Ranked variants of a nanobody against a glyoxalase-like domain-containing protein

The target was a glyoxalase-like domain-containing protein from Actinomycetes.

Target sequence: MPHRSRLAVLLLDLPPAHHAAGTAFWAGATGRTAAPDPADDSWASLGSLAGGLHLEVQRTGEGTPPRWHVDVETDDVPAEVARLETLGARRLADMGSFWQMTDPAGLVFCVVGVQTGEAFERYAVAWP

Starting nanobody, numbered sequentially along the chain: EVQLVESGGRLVRTGGSLRLSCAASGFTSPIPSNGWFRQAPGKEREVVAAIQVDDGRTWHADSVKGRFTISRDNAKNTVYLQMNSLKPEDTAVYYCAAVGNRESGGLLKMYWGQGTQVTVSS

Modelled complex:
Amino acid sequence: MPHRSRLAVLLLDLPPAHHAAGTAFWAGATGRTAAPDPADDSWASLGSLAGGLHLEVQRTGEGTPPRWHVDVETDDVPAEVARLETLGARRLADMGSFWQMTDPAGLVFCVVGVQTGEAFERYAVAWP
Amino acid sequence: EVQLVESGGRLVRTGGSLRLSCAASGFTSPIPSNGWFRQAPGKEREVVAAIQVDDGRTWHADSVKGRFTISRDNAKNTVYLQMNSLKPEDTAVYYCAAVGNRESGGLLKMYWGQGTQVTVSS
Repeated sequence: MPHRSRLAVLLLDLPPAHHAAGTAFWAGATGRTAAPDPADDSWASLGSLAGGLHLEVQRTGEGTPPRWHVDVETDDVPAEVARLETLGARRLADMGSFWQMTDPAGLVFCVVGVQTGEAFERYAVAWP
Repeated sequence: EVQLVESGGRLVRTGGSLRLSCAASGFTSPIPSNGWFRQAPGKEREVVAAIQVDDGRTWHADSVKGRFTISRDNAKNTVYLQMNSLKPEDTAVYYCAAVGNRESGGLLKMYWGQGTQVTVSS
């Protein structure tokens, strides 16, 4: 089935012990101001990069490793998961509305439904 | 303010049973799915089970299949984890999660509770 996808979000996952310092570092390193989510202080935006890629920070659980991960957005989650599996991705968890996956090297990423509106329409790649 | 509040964690013996609850409040849109995660000392947080709200479909990690069951009471906006045949390796802090869209931007995010300790003794 034809469908579209793109990298939509680059997320910085920071455990509580490193959350404030890491957020401040990456805001400074990118020349941006962190904009906390007014409804949830565990989430902050650092804005968008070229190509409509959102740069976001989330506070994760105690003792979790700091890391970057990406969200792939798609208009057909099952089709994109299957496509990425043919490239060597492996499913980790079905969260209902999205899948957690690993690439062949073990890097964790998420496959999510469309979240970015016009940026998805402008930048997504169509797959046969 | 979005809140997820877990309860029910306690000390149990190997082979025992325990039910965790998680009450959700403060969401302005329906929650599409919920999950339970756990984190043992010195380990990364791992997904245990998930449930899709609109059709009730569930997923369970292989390590807990047949022993743990996620369920949800939609009227109470509460998700449960029934844990049977508990083993010492199930000892962890258990976290409730909800998946939803960020209210101010539409991006998908995970909301977390504070965690509840489950300890399984020999």

All structures were computed, so every effect on binding is a prediction rather than a measurement.

Trial 1 introduced Gly105Asp in CDR3, where the glycine had only grazed target Gln115. The variant ranked better and became the running best. Asp105 lay near the like-charged target Glu56, which did not explain the gain. Elsewhere, binder Arg57 gained a hydrogen bond to the backbone of target Gly96, while binder Val99 and Leu107 lost contact with target Met95 and Gln115, respectively. The benefit may therefore have been indirect.

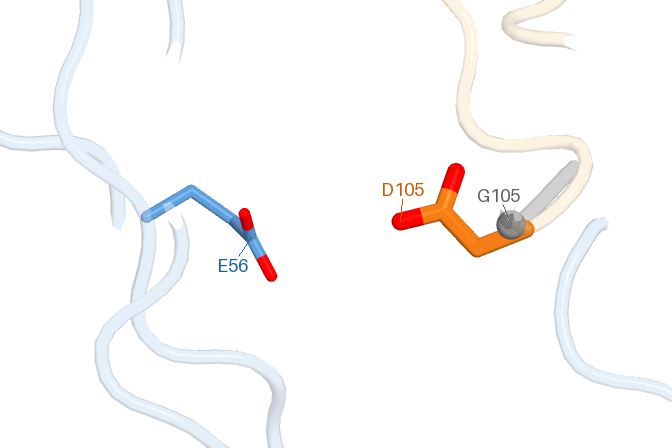
Gly105Asp beside target Glu56, with the old residue in gray, the new one in orange and the target in blue. Only one of the repeated predictions is pictured each time, with dashes for its possible hydrogen bonds; the text follows the consensus of the predictions, so the two can differ.

Trial 2 tested Arg102His in CDR3. The arginine had formed a salt bridge with target Asp37 and rested against target Trp43. The mutation was predicted to be deleterious and was dropped. His102 touched Asp37 and hydrogen-bonded to it but no longer reached Trp43, and binder Lys109 lost its packing against target Asp40. A long, positive side chain probably suited this acidic patch better than a shorter, mostly neutral ring.

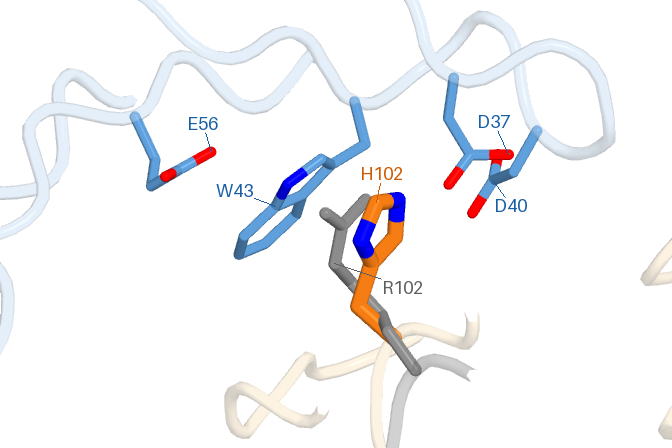
Arg102His with target Asp37, Asp40, Trp43 and Glu56.

In trial 3, Ser33Arg replaced a CDR1 serine that had hydrogen-bonded to the backbone of target Met95. It ranked far worse than the running best. The variant could not be placed reliably on the target, so its contacts were uncertain, but arginine may have been too large for a site so near the target backbone.

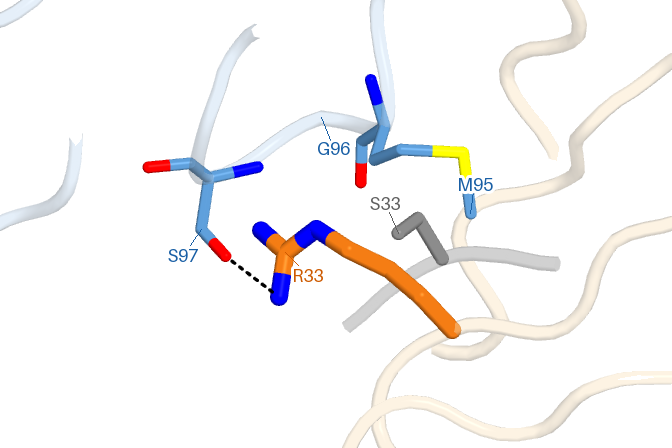
Ser33Arg with target Met95, Gly96 and Ser97.

Trial 4, Gln52Asn, shortened a CDR2 side chain that had lain against target Gly96. This mutation was predicted to be beneficial and was carried forward. Asn52 kept the contact and added a hydrogen bond to the Gly96 backbone, and binder Ser33 now also touched that glycine. Removing one methylene probably positioned the amide better against the target loop.

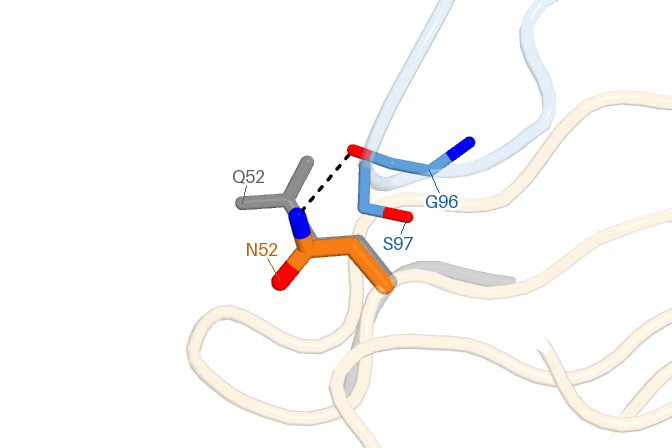
Gln52Asn with target Gly96 and Ser97.

Trial 5 examined Ser33Lys. In the running best, this serine touched target Gly96 and hydrogen-bonded to target Ser97 and the Met95 backbone. The lysine variant ranked far worse and was discarded. Its position on the target was uncertain; plausibly, the long, charged chain could neither fit the site nor replace the serine's short-range bonds.

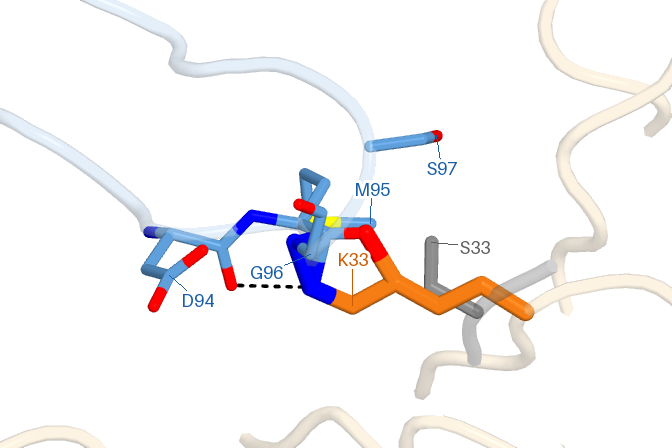
Ser33Lys with target Asp94, Met95, Gly96 and Ser97.

With Ser33Ile, trial 6 exchanged the same serine, set against target Met95 to Ser97, for a branched hydrophobic residue. It ranked far worse, and serine stayed. Ile33 made no consistent target contact. Binder Ser104 gained a hydrogen bond to target Asp37, but binder Arg102 lost a salt bridge to target Glu56, and binder Met110 lost contact with target Phe98. Together, the substitutions here suggested a need for small size, a hydroxyl, or both.

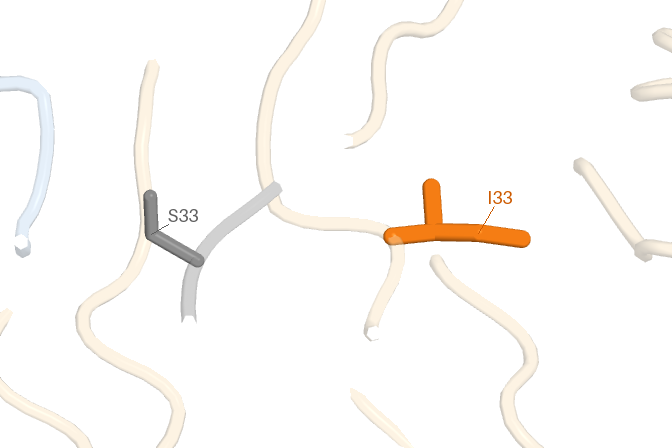
Ser33Ile, with the previous binder overlaid on the new pose and no target residue near enough to draw.

Trial 7 made Gly106Ser in CDR3, at a glycine in marginal contact with target Gln115. The change was predicted to be neutral and was not kept. Serine likewise only brushed Gln115, suggesting that there was room for a small side chain but little for it to engage.

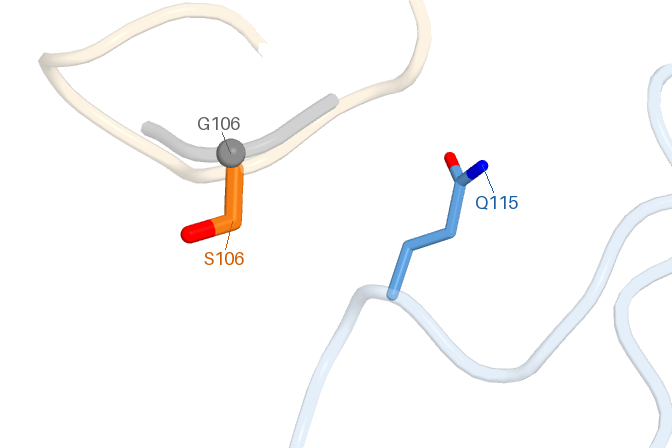
Gly106Ser with target Gln115.

Trial 8 applied Asn52Asp to the CDR2 residue that touched target Gly96 and hydrogen-bonded to its backbone. The variant ranked worse, so asparagine was retained. Asp52 still touched Gly96 but lacked the hydrogen bond, and binder Ser33 lost its contact with that glycine. Aspartate matches asparagine in size but has no amide to donate a hydrogen bond, so both length and donor ability appeared to matter.

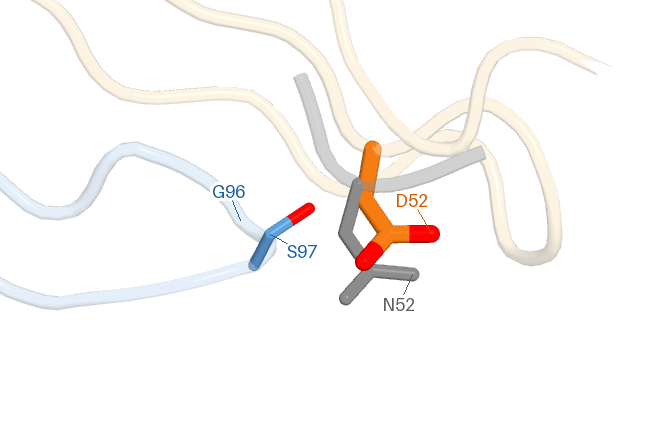
Asn52Asp with target Gly96 and Ser97.

In trial 9, Leu107Tyr altered a CDR3 leucine nestled against the target strand residues Val9, His54 and Glu56. It was predicted to be deleterious and was set aside. Tyr107 hydrogen-bonded to target His54 and touched His54, Gln115 and Thr116, but gave up Val9 and Glu56. The larger ring probably fitted this surface less well than leucine.

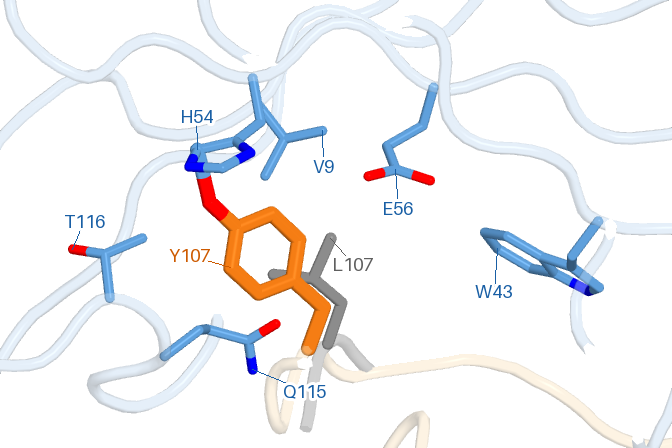
Leu107Tyr with target Val9, Trp43, His54, Glu56, Gln115 and Thr116.

Trial 10 tested Tyr111Leu at the end of CDR3, where the tyrosine had no persistent target contact in the running best. Leucine ranked worse and was not adopted. It only skimmed target Asp40, and the contacts did not account for the result. The aromatic ring may have helped to support the binder's own loop.

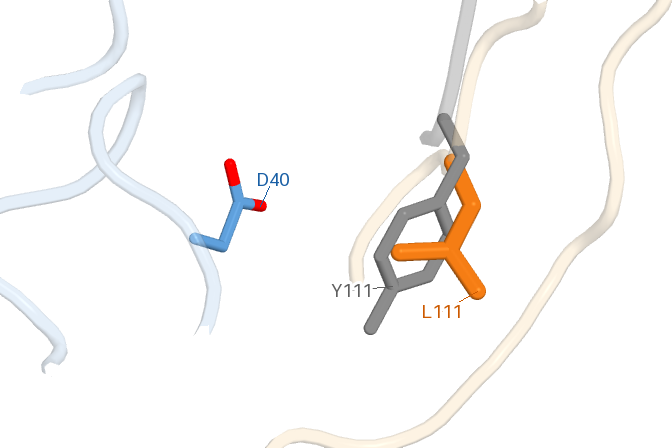
Tyr111Leu with target Asp40.

Trial 11, Arg57Gly, removed a CDR2 side chain that had formed a salt bridge with target Asp94 and a hydrogen bond to the backbone of target Gly96. The predicted effect was deleterious, and arginine stayed. Gly57 had no lasting contact with the target. Loss of these polar interactions was the likely cause, perhaps compounded by greater loop flexibility.

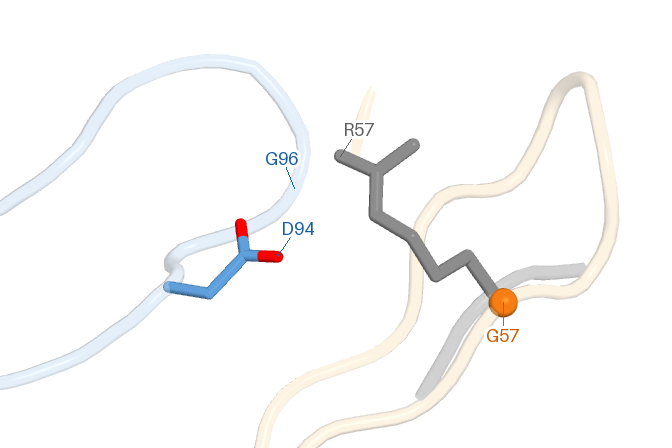
Arg57Gly with target Asp94 and Gly96.

Trial 12 introduced Lys109Gln in CDR3. The lysine had lain against target Asp40 and Trp43, with a salt bridge to Asp40 and a hydrogen bond to target Ser42. The variant ranked about the same, leaving the running best unchanged. Gln109 kept the Trp43 contact and hydrogen-bonded to target Asp37. Binder Met110 gained a backbone hydrogen bond to Trp43, and binder Tyr111 met Asp40. Binder Arg102 traded its Asp37 salt bridge for simple packing and left Trp43. These gains and losses apparently balanced.

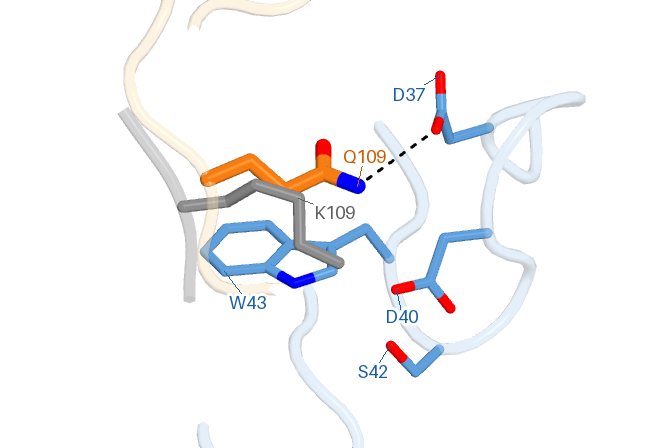
Lys109Gln with target Asp37, Asp40, Ser42 and Trp43.

In trial 13, Val99Leu enlarged a CDR3 residue that had rested on target Phe98. It ranked worse and was dropped. Leu99 touched both target Met95 and Phe98, so its contacts alone did not explain the outcome. The extra bulk may have crowded the site, or valine's branching may have better supported the base of the loop.

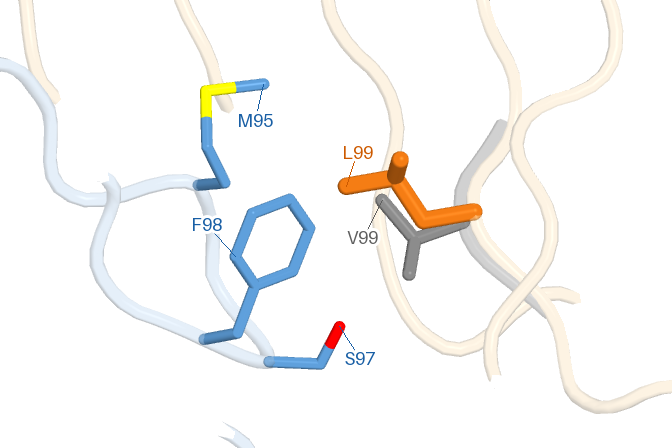
Val99Leu with target Met95, Ser97 and Phe98.

Trial 14 examined Pro32Leu in CDR1, where proline had made only glancing contact with target Ser97. The mutation was predicted to be beneficial and joined the running best. Leu32 packed against Ser97, probably owing to its longer reach, although release of proline's backbone constraint could also have contributed.

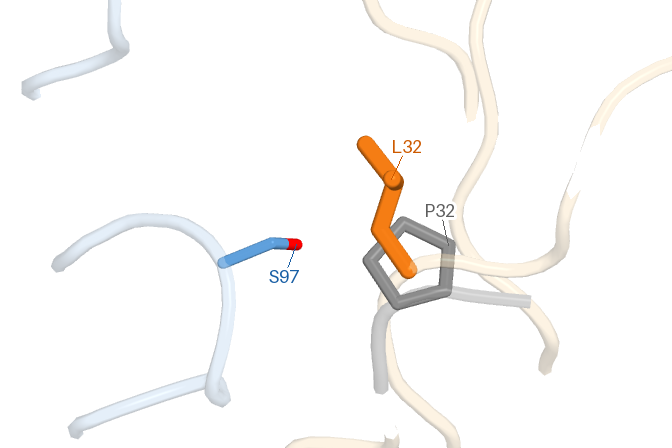
Pro32Leu with target Ser97.

Trial 15 repeated Leu107Tyr with Leu32 now present. Leu107 still lay against target Val9, His54 and Glu56. The variant ranked worse, and leucine was kept. Tyr107 hydrogen-bonded to target His54 and touched target Trp43, His54, Glu56, Gln115 and Thr116. Binder Arg102 gained packing against target Asp37, while binder framework Glu44 lost its salt bridge to target Arg67. Both tyrosine variants lacked the Val9 contact, suggesting that fit mattered more than breadth of contact.

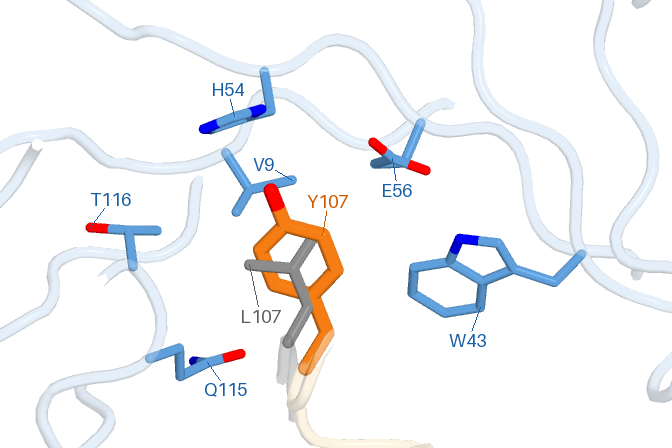
Leu107Tyr with target Val9, Trp43, His54, Glu56, Gln115 and Thr116.

Trial 16 made Ala50Val in CDR2, at an alanine that sat against target Met95. It ranked far worse and was discarded. Val50 still touched Met95, and binder Trp59 and Met110 gained contacts with target Leu92 and Met95, respectively. However, binder Val47 lost Met95, and binder Ser33 lost its contact with target Gly96 and its hydrogen bond to Ser97. The added bulk probably shifted how this target loop was seated.

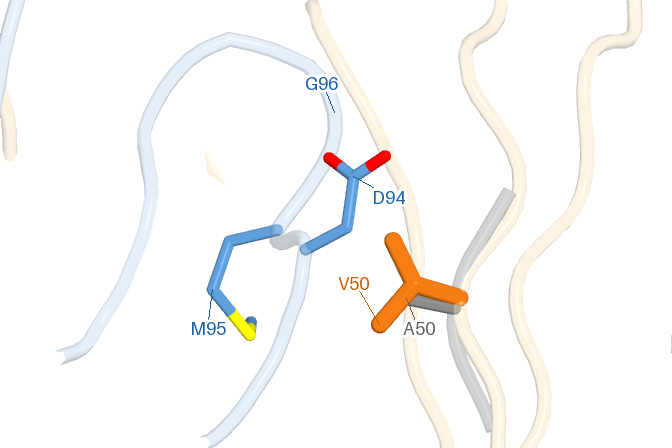
Ala50Val with target Asp94, Met95 and Gly96.

The best design overall combined Pro32Leu, Gln52Asn and Gly105Asp. It ranked far better than the start, and its interface was predicted with confidence.

Final sequence: EVQLVESGGRLVRTGGSLRLSCAASGFTSPILSNGWFRQAPGKEREVVAAINVDDGRTWHADSVKGRFTISRDNAKNTVYLQMNSLKPEDTAVYYCAAVGNRESDGLLKMYWGQGTQVTVSS

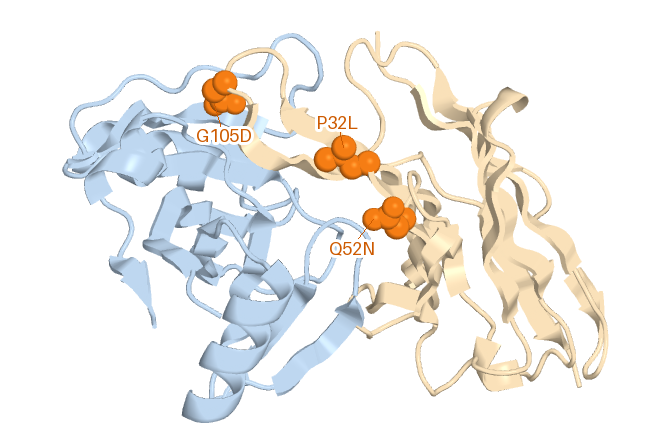
The final complex, with the target in pale blue, the binder in pale orange and side chains differing from the start as orange spheres.

The predictions favored a close fit around target Asp94 to Phe98. On the binder, this meant a small hydroxyl at Ser33, a short amide at Asn52, a positive Arg57 facing target Asp94, and leucine at position 32 against target Ser97. Compact Ala50 and Val99 were preferred against target Met95 and Phe98, which were also covered by binder Phe37, Val47, Leu108 and Met110, all left unmutated.

In CDR3, the predictions favored Arg102 at target Asp37 and Trp43, and aliphatic Leu107 on target Val9, His54 and Glu56. Binder Asp105 and Tyr111 were preferred for unclear reasons, while position 106 tolerated serine and 109 glutamine. The predictions argued against added bulk at binder positions 33, 50, 99 and 107, an acid at 52, and loss of the arginines at 57 and 102.